Client: My target is a type II toxin-antitoxin system RelE/ParE family toxin: MIVVRLTPLAEAELEAIADYIARDNPRRALSFVQELRDRCLSLADMPLTFPLVPRYEDRGIRHRVHGNYQIFYRVLGDPPARIDVLHVLHSARNYAALLFD

My starting binder is an antibody Fv: VH: QVQLQQSGPRLVRPSQTLSLTCAISGDSIKNPLYDWSWIRQSPSRGLEWLGRTYVLEGGGNDYAVSVKSRITVNPDTSRNQFTLQLNSVTPEDTALYYCARIKLMSVVRFGDYFDYWGQGTLVTVSS VL: QSALTQPASVSGSPGQSITISCTGTSSDVRYYRIRNWYQQHPDKAPKVLLYEVSNRASGVSSRFSGSKSGNTASLTISGLQAEDQADYHCSSELINGGFVFGGGTKLTVL

Predicted starting complex, target first:
């Protein structure tokens, strides 16, 4: 069984996304963040399915798109034993600086 | 009943490499629920996190900016232990060094914390 | 200079309640929201008391409680006992996977 861990930063980012959406639609904020969390947890069933971040493939970080957001994660162990979700960011962000600097 | 047992030299000369070992009993260093860390303590700087090893393949290490150019943390899964190497030491590296286990929290609003610590090793850097 | 500021010392008499503060920098409160507390007796390694502000670690007395308001987390010890005389350290996890600690507070039980 593969353990999925959201880093404290990824958890804070989910909260910030919820807060942003809740300004106009509190019910949608809750449902959307739950969708994002479910997409994080389901990575345990398909740890290697989603691609490595383009141009940074050697860094071993993968990404999964959900709506206008991306889930950035890494897979630990061979065979896979753990997934660390590192960031959940809006697709328009300059995520390379956050991930690789 | 997890225990972290430290070993290594207590006196190191300036410019040499400080090396310490932390041996784990009562659990596997490969347990995916935990990471492993070195921390030091001095009167002038208090507790100072040095580095974290994720152990499992693909996880790598994270190091404090202040020591990043000089530090290596190496897991040894076959011996259920991990080591600290700190190169080019100066008297400012004199400190009480601890290894510790990081308990991982993956649930909303929990942060990671150090649940078990080694006994501490006072390392003096002096000629 | 620590990113987490604690008073250097506090004191109290047996049976009293005392509070130790831990204040973070205001650069980004969201990333300093998590506070852990460690107790350290002389010549001993630190021991976790509280994690994520207010959750007690296994075996920790309910006399220890935590709270947070803005950038300041607080550790409260009620029913002060002689064995509570120790150093107390707050900490927070950083976005780079590391940790920062406060300067520590020496509690003297009078």
């Amino acid at each position: 069984m593969i353990v999925v861990r959201l880093t404290p930063l990824a958890e804070a980012e989910l909260e910030a996304i919820a807060d942003y959406i809740a300004r106009d639609n509190p019910r949608r904020a809750l449902s959307f963040v739950q969708e994002l969390r479910d997409r994080c947890l389901s990575l345990a069933d398909m740890p290697l399915t989603f691609p490595l971040v383009p141009r940074y493939e050697d860094r071993g970080i993968r990404h999964r798109v959900h709506g206008n957001y991306q889930i950035f994660y890494r897979v630990l162990g061979d065979p896979p034993a753990r997934i660390d979700v590192l960031h959940v960011l809006h697709s328009a962000r300059n995520y390379a600086a956050l991930l690789f600097d | 009943q997890v225990q972290l047992q430290q070993s290594g030299p207590r006196l190191v000369r300036p410019s040499q490499t400080l090396s310490l070992t932390c041996a784990i009993s009562g659990d596997s260093i490969k347990n995916p629920l935990y990471d492993w860390s070195w921390i030091r303590q001095s009167p002038s700087r208090g507790l100072e996190w040095l580095g974290r090893t994720y152990v499992l393949e693909g996880g790598g290490n994270d190091y404090a900016v202040s020591v990043k150019s000089r530090i290596t943390v190496n897991p040894d899964t076959s011996r259920n232990q991990f080591t600290l190497q700190l190169n080019s030491v100066t008297p400012e590296d004199t400190a009480l060094y601890y290894c510790a286990r990081i308990k991982l929290m993956s649930v909303v609003r929990f942060g990671d914390y150090f649940d078990y610590w080694g006994q501490g090793t006072l390392v003096t850097v002096s000629s | 200079q620590s990113a987490l500021t604690q008073p250097a010392s506090v004191s109290g008499s047996p049976g009293q309640s005392i509070t130790i503060s831990c204040t973070g920098t205001s650069s980004d409160v969201r990333y300093y929201r998590i506070r852990n507390w460690y107790q350290q007796h002389p010549d001993k390694a630190p021991k976790v008391l509280l994690y994520e502000v207010s959750n007690r670690a296994s075996g920790v007395s309910s006399r220890f409680s935590g709270s947070k308001s803005g950038n300041t987390a607080s550790l409260t010890i009620s029913g002060l006992q002689a064995e509570d005389q120790a150093d107390y350290h707050c900490s927070s996890e950083l976005i780079n996977g590391g940790f920062v600690f406060g300067g520590g507070t020496k509690l003297t039980v009078l």

Where do they meet?

Consultant: The modelled site spans the toxin's strands, including Val3, Arg5, Leu76 and Arg82, and a helix bearing Pro8 and Leu9. Heavy Asp35 pairs with target Arg82, while heavy Asp112 and light Glu93 pair with target Arg5. All structures and outcomes here are computed predictions, not assay measurements. Numbering is sequential along each chain and follows no antibody scheme.

Client: The first round is light I95L, in CDR-L3, where isoleucine rests against target Leu9. Would you keep it or drop it?

Consultant: Keep it; predicted binding improves, making this the running best. Leucine reaches target Pro8 as well as Leu9, so its different branching probably fits this nonpolar patch better.

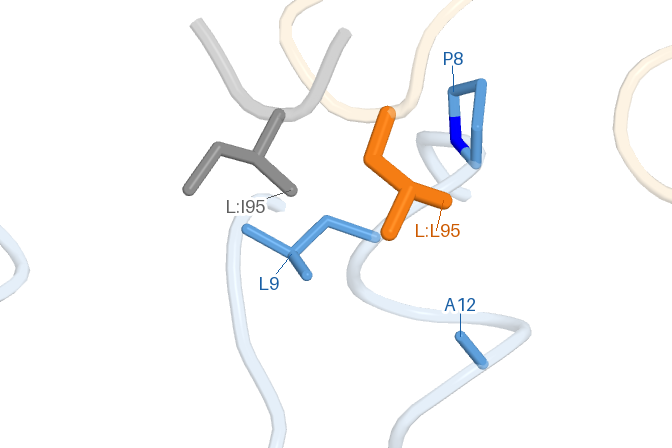
Light I95L is shown with the old side chain gray, the new one orange, and target Pro8, Leu9 and Ala12 blue. Dashes in these pictures mark polar contacts in a single prediction; the text goes by what most predictions agree on, which may be fewer bonds.

Client: Heavy D35H replaces the CDR-H1 aspartate paired with target Arg82. How would you classify its effect?

Consultant: Predicted binding is sharply decreased. No reliable pose emerges, plausibly because a mostly neutral histidine cannot replace the salt bridge.

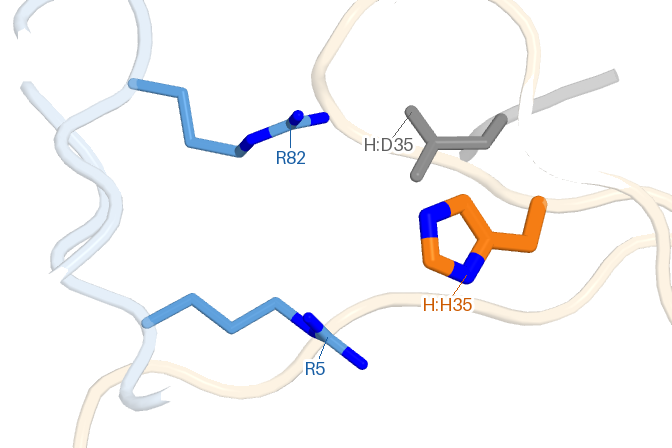
Heavy D35H is shown with target Arg5 and Arg82.

Client: Heavy Gly58, in CDR-H2, grazes target Arg74 and Leu76. If G58R were the only difference from the running best, would binding remain the same?

Consultant: No, it is predicted to fall steeply. The variant cannot be placed with confidence, though a bulky, positive side chain may be unwelcome near target Arg74.

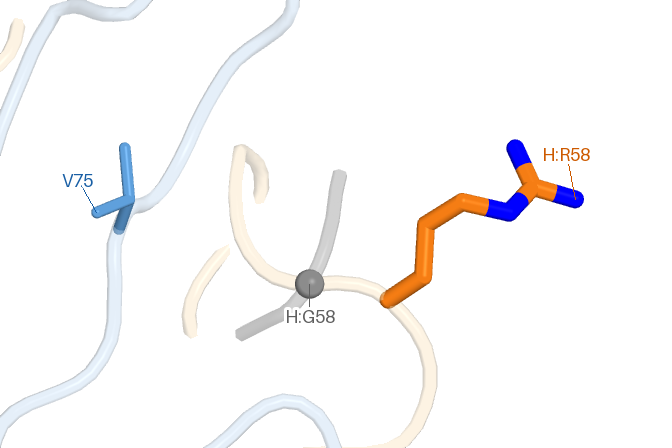
Heavy G58R is overlaid on the earlier pose beside target Val75.

Client: In CDR-H3, heavy Met105 has no lasting contact and Ser106 brushes target Val4. Could M105K/S106T weaken the interaction?

Consultant: Unlikely; it is expected to strengthen it, and both substitutions carry forward. Heavy Lys105 lies against target Glu11 and forms a salt bridge, while Thr106 makes no steady contact. The charge pair is a plausible reason, but this round does not separate the two.

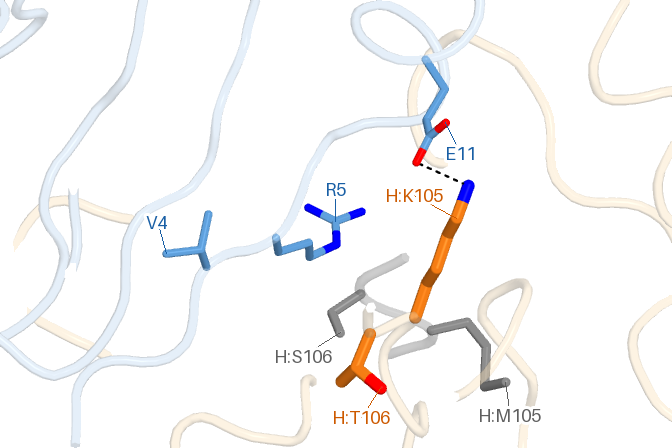
Heavy M105K/S106T is shown with target Val4, Arg5 and Glu11.

Client: Heavy Leu104 leans on target Arg5 and Arg82; light Arg30, in CDR-L1, has no regular partner. Does heavy L104D with light R30Y damage binding?

Consultant: It does; predicted binding suffers. Heavy Asp104 bridges to target Arg5 but leaves Arg82, heavy Lys105 loses target Glu11, and light Tyr30 stays unengaged. The lost contacts may outweigh the new bridge, though either substitution could be responsible.

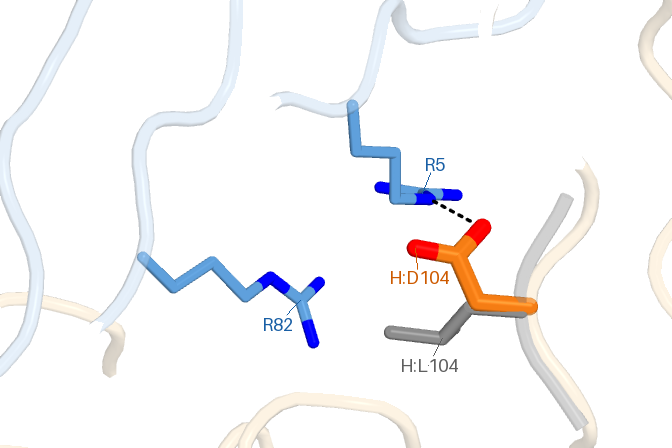
Heavy L104D is shown with target Arg5 and Arg82.

Client: Light R30F/L95I changes that same arginine and the leucine touching target Pro8 and Leu9. Keep or drop?

Consultant: Drop it; modelled binding suffers badly. Light Phe30 gains target Ala12, but Ile95 gives up target Pro8. Reversing the first round probably contributes, although the contacts hardly explain so large a fall.

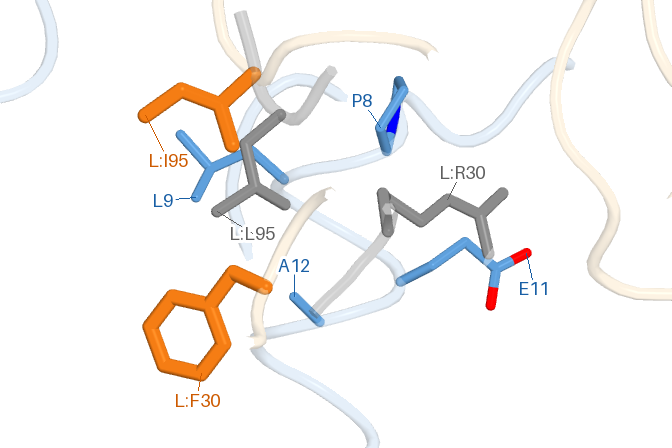
Light R30F/L95I is shown with target Pro8, Leu9, Glu11 and Ala12.

Client: In CDR-L3, light Glu93 pairs with target Arg5 and touches Pro8, while light Gly97 lacks a stable contact. Classify E93V/G97D.

Consultant: Predicted binding is increased, and this becomes the running best. Light Val93 retains target Pro8, and light Asp97 takes over the bridge to target Arg5. The pair may divide the work well, with a nonpolar group for the proline and an acid for the arginine; neither earns the credit alone.

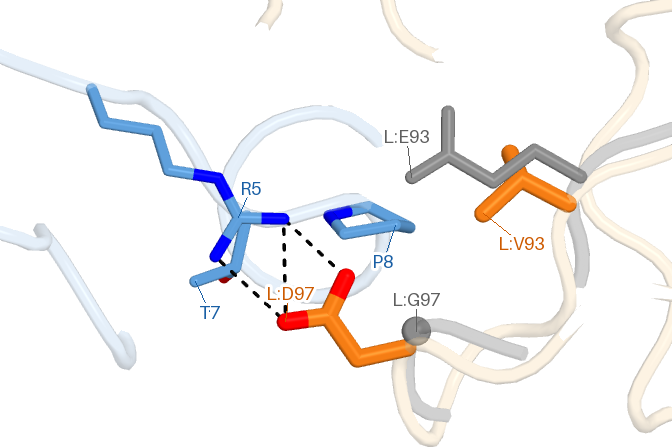
Light E93V/G97D is shown with target Arg5, Thr7 and Pro8.

Client: Heavy Pro32 touches target Val3, Ala81 and Arg82. Heavy Val107 nestles among target Val4, Leu6, Arg37 and Leu41. With P32A/V107I, would binding remain the same?

Consultant: Yes, about the same in the prediction, so the running best stands. Alanine keeps proline's contacts, and isoleucine trades target Leu6 for Cys40. Both positions retain their backbone hydrogen bonds, which may explain the tolerance.

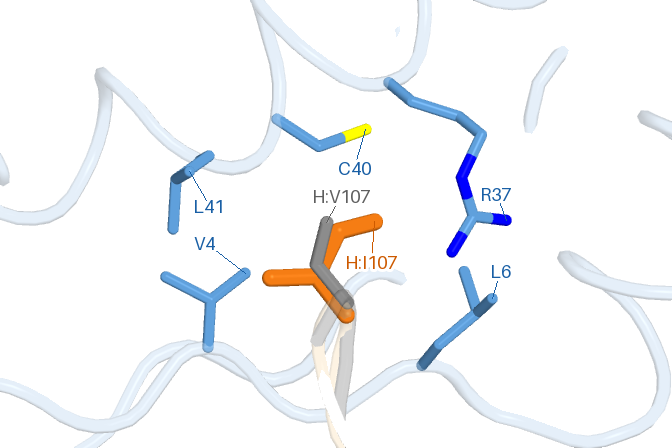
Heavy V107I is shown with target Val4, Leu6, Arg37, Cys40 and Leu41.

Client: Heavy L104S/V107E replaces that valine and the leucine against target Arg5 and Arg82. Could it weaken the interaction?

Consultant: Yes, weaker binding is predicted. Heavy Ser104 only skims target Arg5, Glu107 disengages, and heavy Glu57 and Lys105 lose contacts too. A charge probably suits the largely nonpolar patch poorly, but shrinking the leucine may also matter.

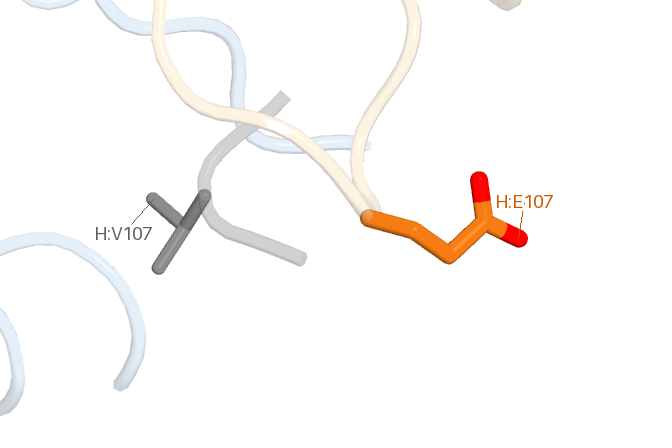
Heavy V107E is shown with the old binder overlaid on the new pose and no target residue near enough to draw.

Client: Heavy Thr106 now lightly touches the target strand from Val3 to Leu6. Assess whether T106A damages binding.

Consultant: It does; computed binding suffers. Alanine still brushes the strand, but heavy Lys105 loses its backbone hydrogen bond with target Leu6, and heavy Val107 loses target Arg37. Threonine's branched side chain may hold the loop extended, positioning its neighbours.

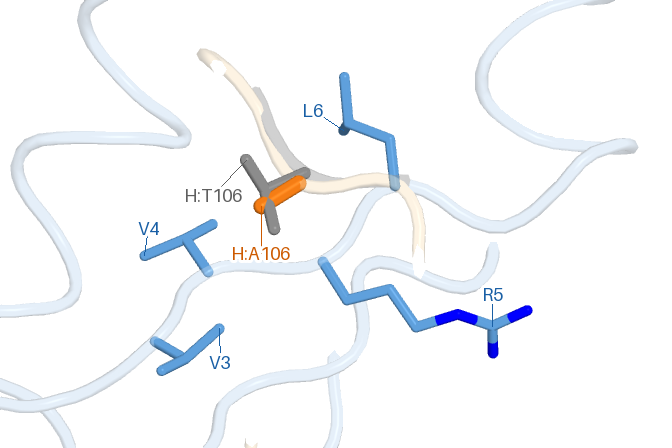
Heavy T106A is shown with target Val3, Val4, Arg5 and Leu6.

Client: What about heavy V107I alone, at the valine facing target Val4, Leu6, Arg37 and Leu41? Keep or drop?

Consultant: Either way; predicted binding hardly shifts, and valine stays. Isoleucine keeps those contacts and adds target Cys40, suggesting that valine already covers the patch adequately.

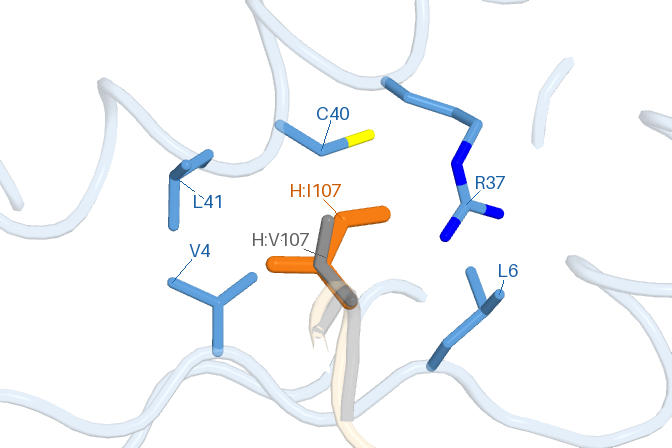
Heavy V107I is shown among target Val4, Leu6, Arg37, Cys40 and Leu41.

Client: Heavy Glu57, in CDR-H2, sits against target Gly77, their backbones hydrogen-bonded. Classify E57S.

Consultant: Predicted binding is essentially unchanged, so glutamate remains. Serine preserves that bond and adds one to the backbone of target Asp78, while heavy Val107 loses its packing against target Arg37. The backbone link probably matters more than the side chain here.

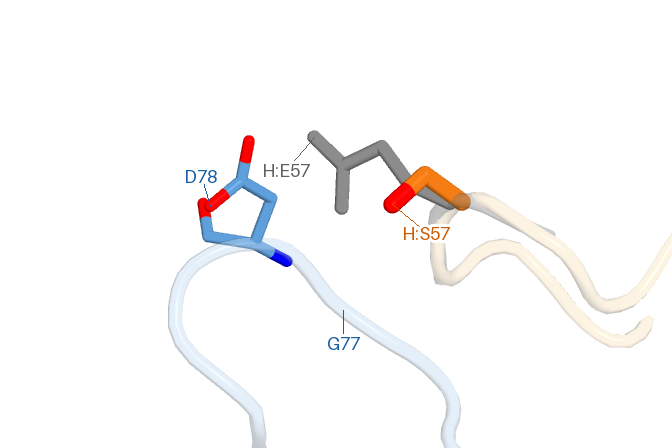
Heavy E57S is shown with target Gly77 and Asp78.

Client: Heavy Asp35 pairs with target Arg82, and light Tyr32 has no persistent contact. With heavy D35W and light Y32N, would binding remain the same?

Consultant: No, a large decrease is predicted, with no dependable pose to inspect. As with heavy D35H, the missing acid is a likely cause, although tryptophan's bulk or the light substitution could contribute.

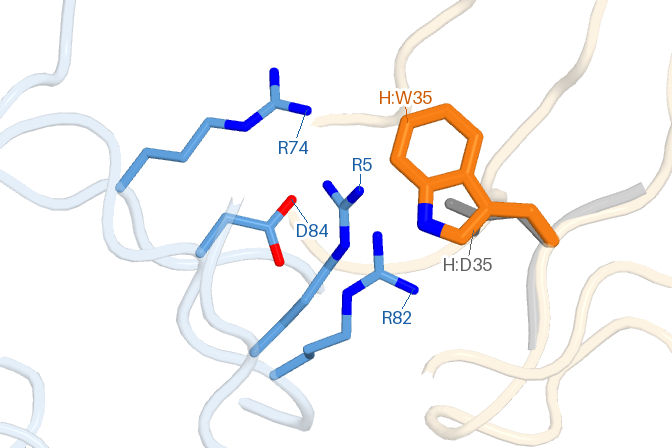
Heavy D35W is overlaid on the earlier pose with target Arg5, Arg74, Arg82 and Asp84.

Client: Heavy Gly58 skims target Arg74 and Leu76, while heavy Lys105 bonds to target Glu11 and the Leu6 backbone. Could G58S/K105R weaken the interaction?

Consultant: Unlikely; it is expected to stay similar, and neither is adopted. Heavy Arg105 keeps the backbone bond and touches both partners, without the salt bridge. Heavy Ser58 makes no steady contact, and its neighbours lose their bonds to target Gly77 and Arg74. The contacts don't explain why these losses cost so little.

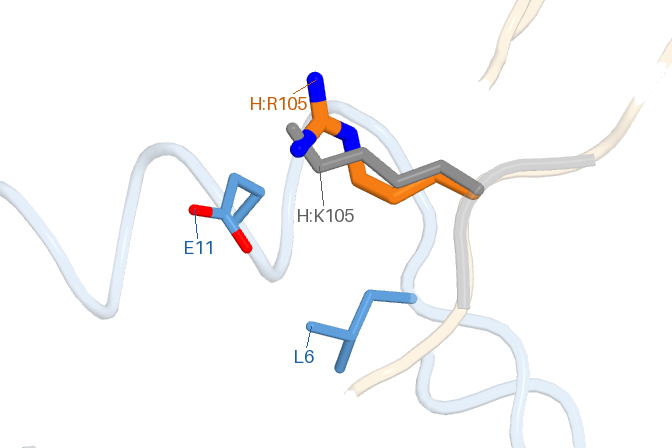
Heavy K105R is shown with target Leu6 and Glu11.

Client: Heavy Leu33, in CDR-H1, rests on target Val3. Does L33K damage binding?

Consultant: It doesn't; modelled binding is stable, and leucine stays. Lysine only grazes target Val3, but heavy Thr106 settles against target Val4, perhaps compensating.

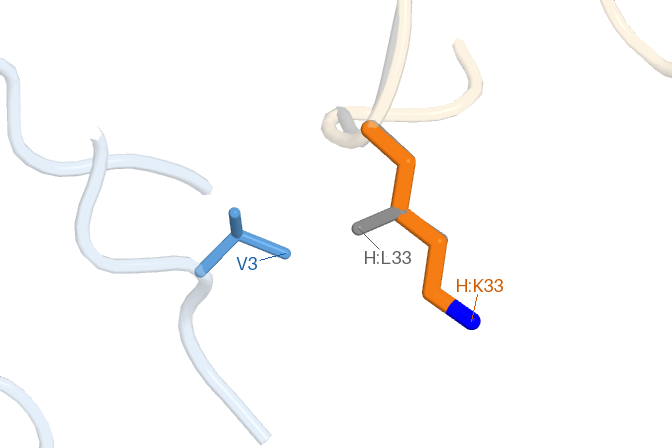
Heavy L33K is shown with target Val3.

Client: Heavy V107M lengthens the side chain facing target Val4, Leu6, Arg37 and Leu41. Keep or drop?

Consultant: Either way; predicted binding is about level, so the running best stands. Methionine keeps the backbone bonds to target Val4 and Arg37 and also reaches Cys40. The patch seems to accept several nonpolar shapes.

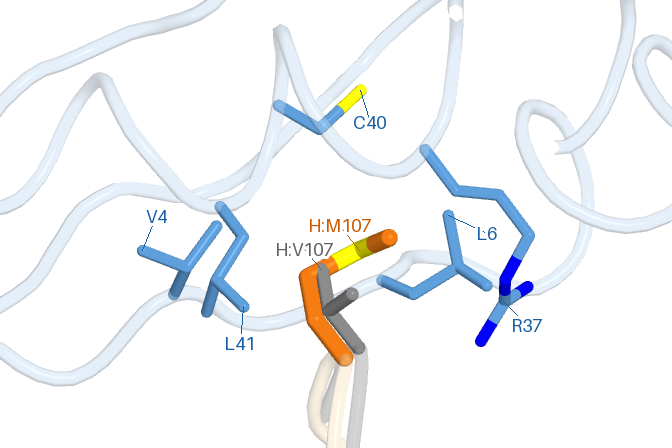
Heavy V107M is shown with target Val4, Leu6, Arg37, Cys40 and Leu41.

Client: Which variant ranks highest overall?

Consultant: The one with heavy M105K/S106T and light E93V/I95L/G97D. It has a confidently modelled interface and is predicted to bind far better than the start: VH: QVQLQQSGPRLVRPSQTLSLTCAISGDSIKNPLYDWSWIRQSPSRGLEWLGRTYVLEGGGNDYAVSVKSRITVNPDTSRNQFTLQLNSVTPEDTALYYCARIKLKTVVRFGDYFDYWGQGTLVTVSS VL: QSALTQPASVSGSPGQSITISCTGTSSDVRYYRIRNWYQQHPDKAPKVLLYEVSNRASGVSSRFSGSKSGNTASLTISGLQAEDQADYHCSSVLLNDGFVFGGGTKLTVL

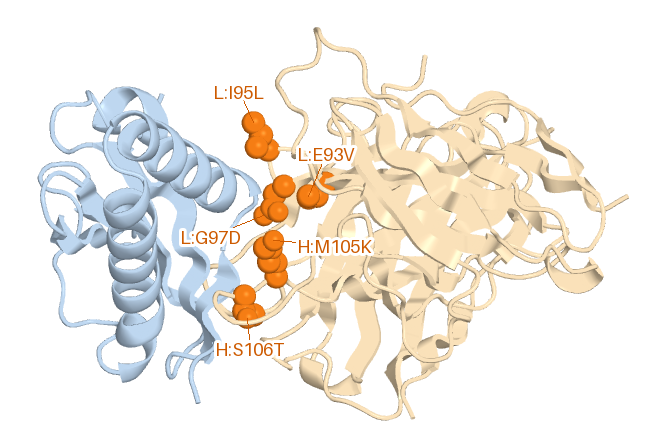
The whole complex shows the target pale blue, the binder pale orange, and side chains differing from the start as orange spheres.

Client: So what does this target want from a binder?

Consultant: The predictions favor acids facing its strand arginines: heavy Asp35 for target Arg82, and heavy Asp112 and light Asp97 for target Arg5. They favor nonpolar cover for target Pro8 and Leu9 from light Val93 and Leu95.

In heavy CDR-H3, they favor a backbone paired with target Val4 and Leu6, with leucine at 104, a long positive side chain at 105 near target Glu11, threonine at 106, and valine, isoleucine or methionine at 107. Heavy 32, 33 and 57 appear more forgiving.

They argue against losing the acid at heavy 35, or placing arginine at heavy 58 or alanine at heavy 106. Polar replacements at heavy 104 and 107 also look unfavorable, though that evidence comes only from paired substitutions.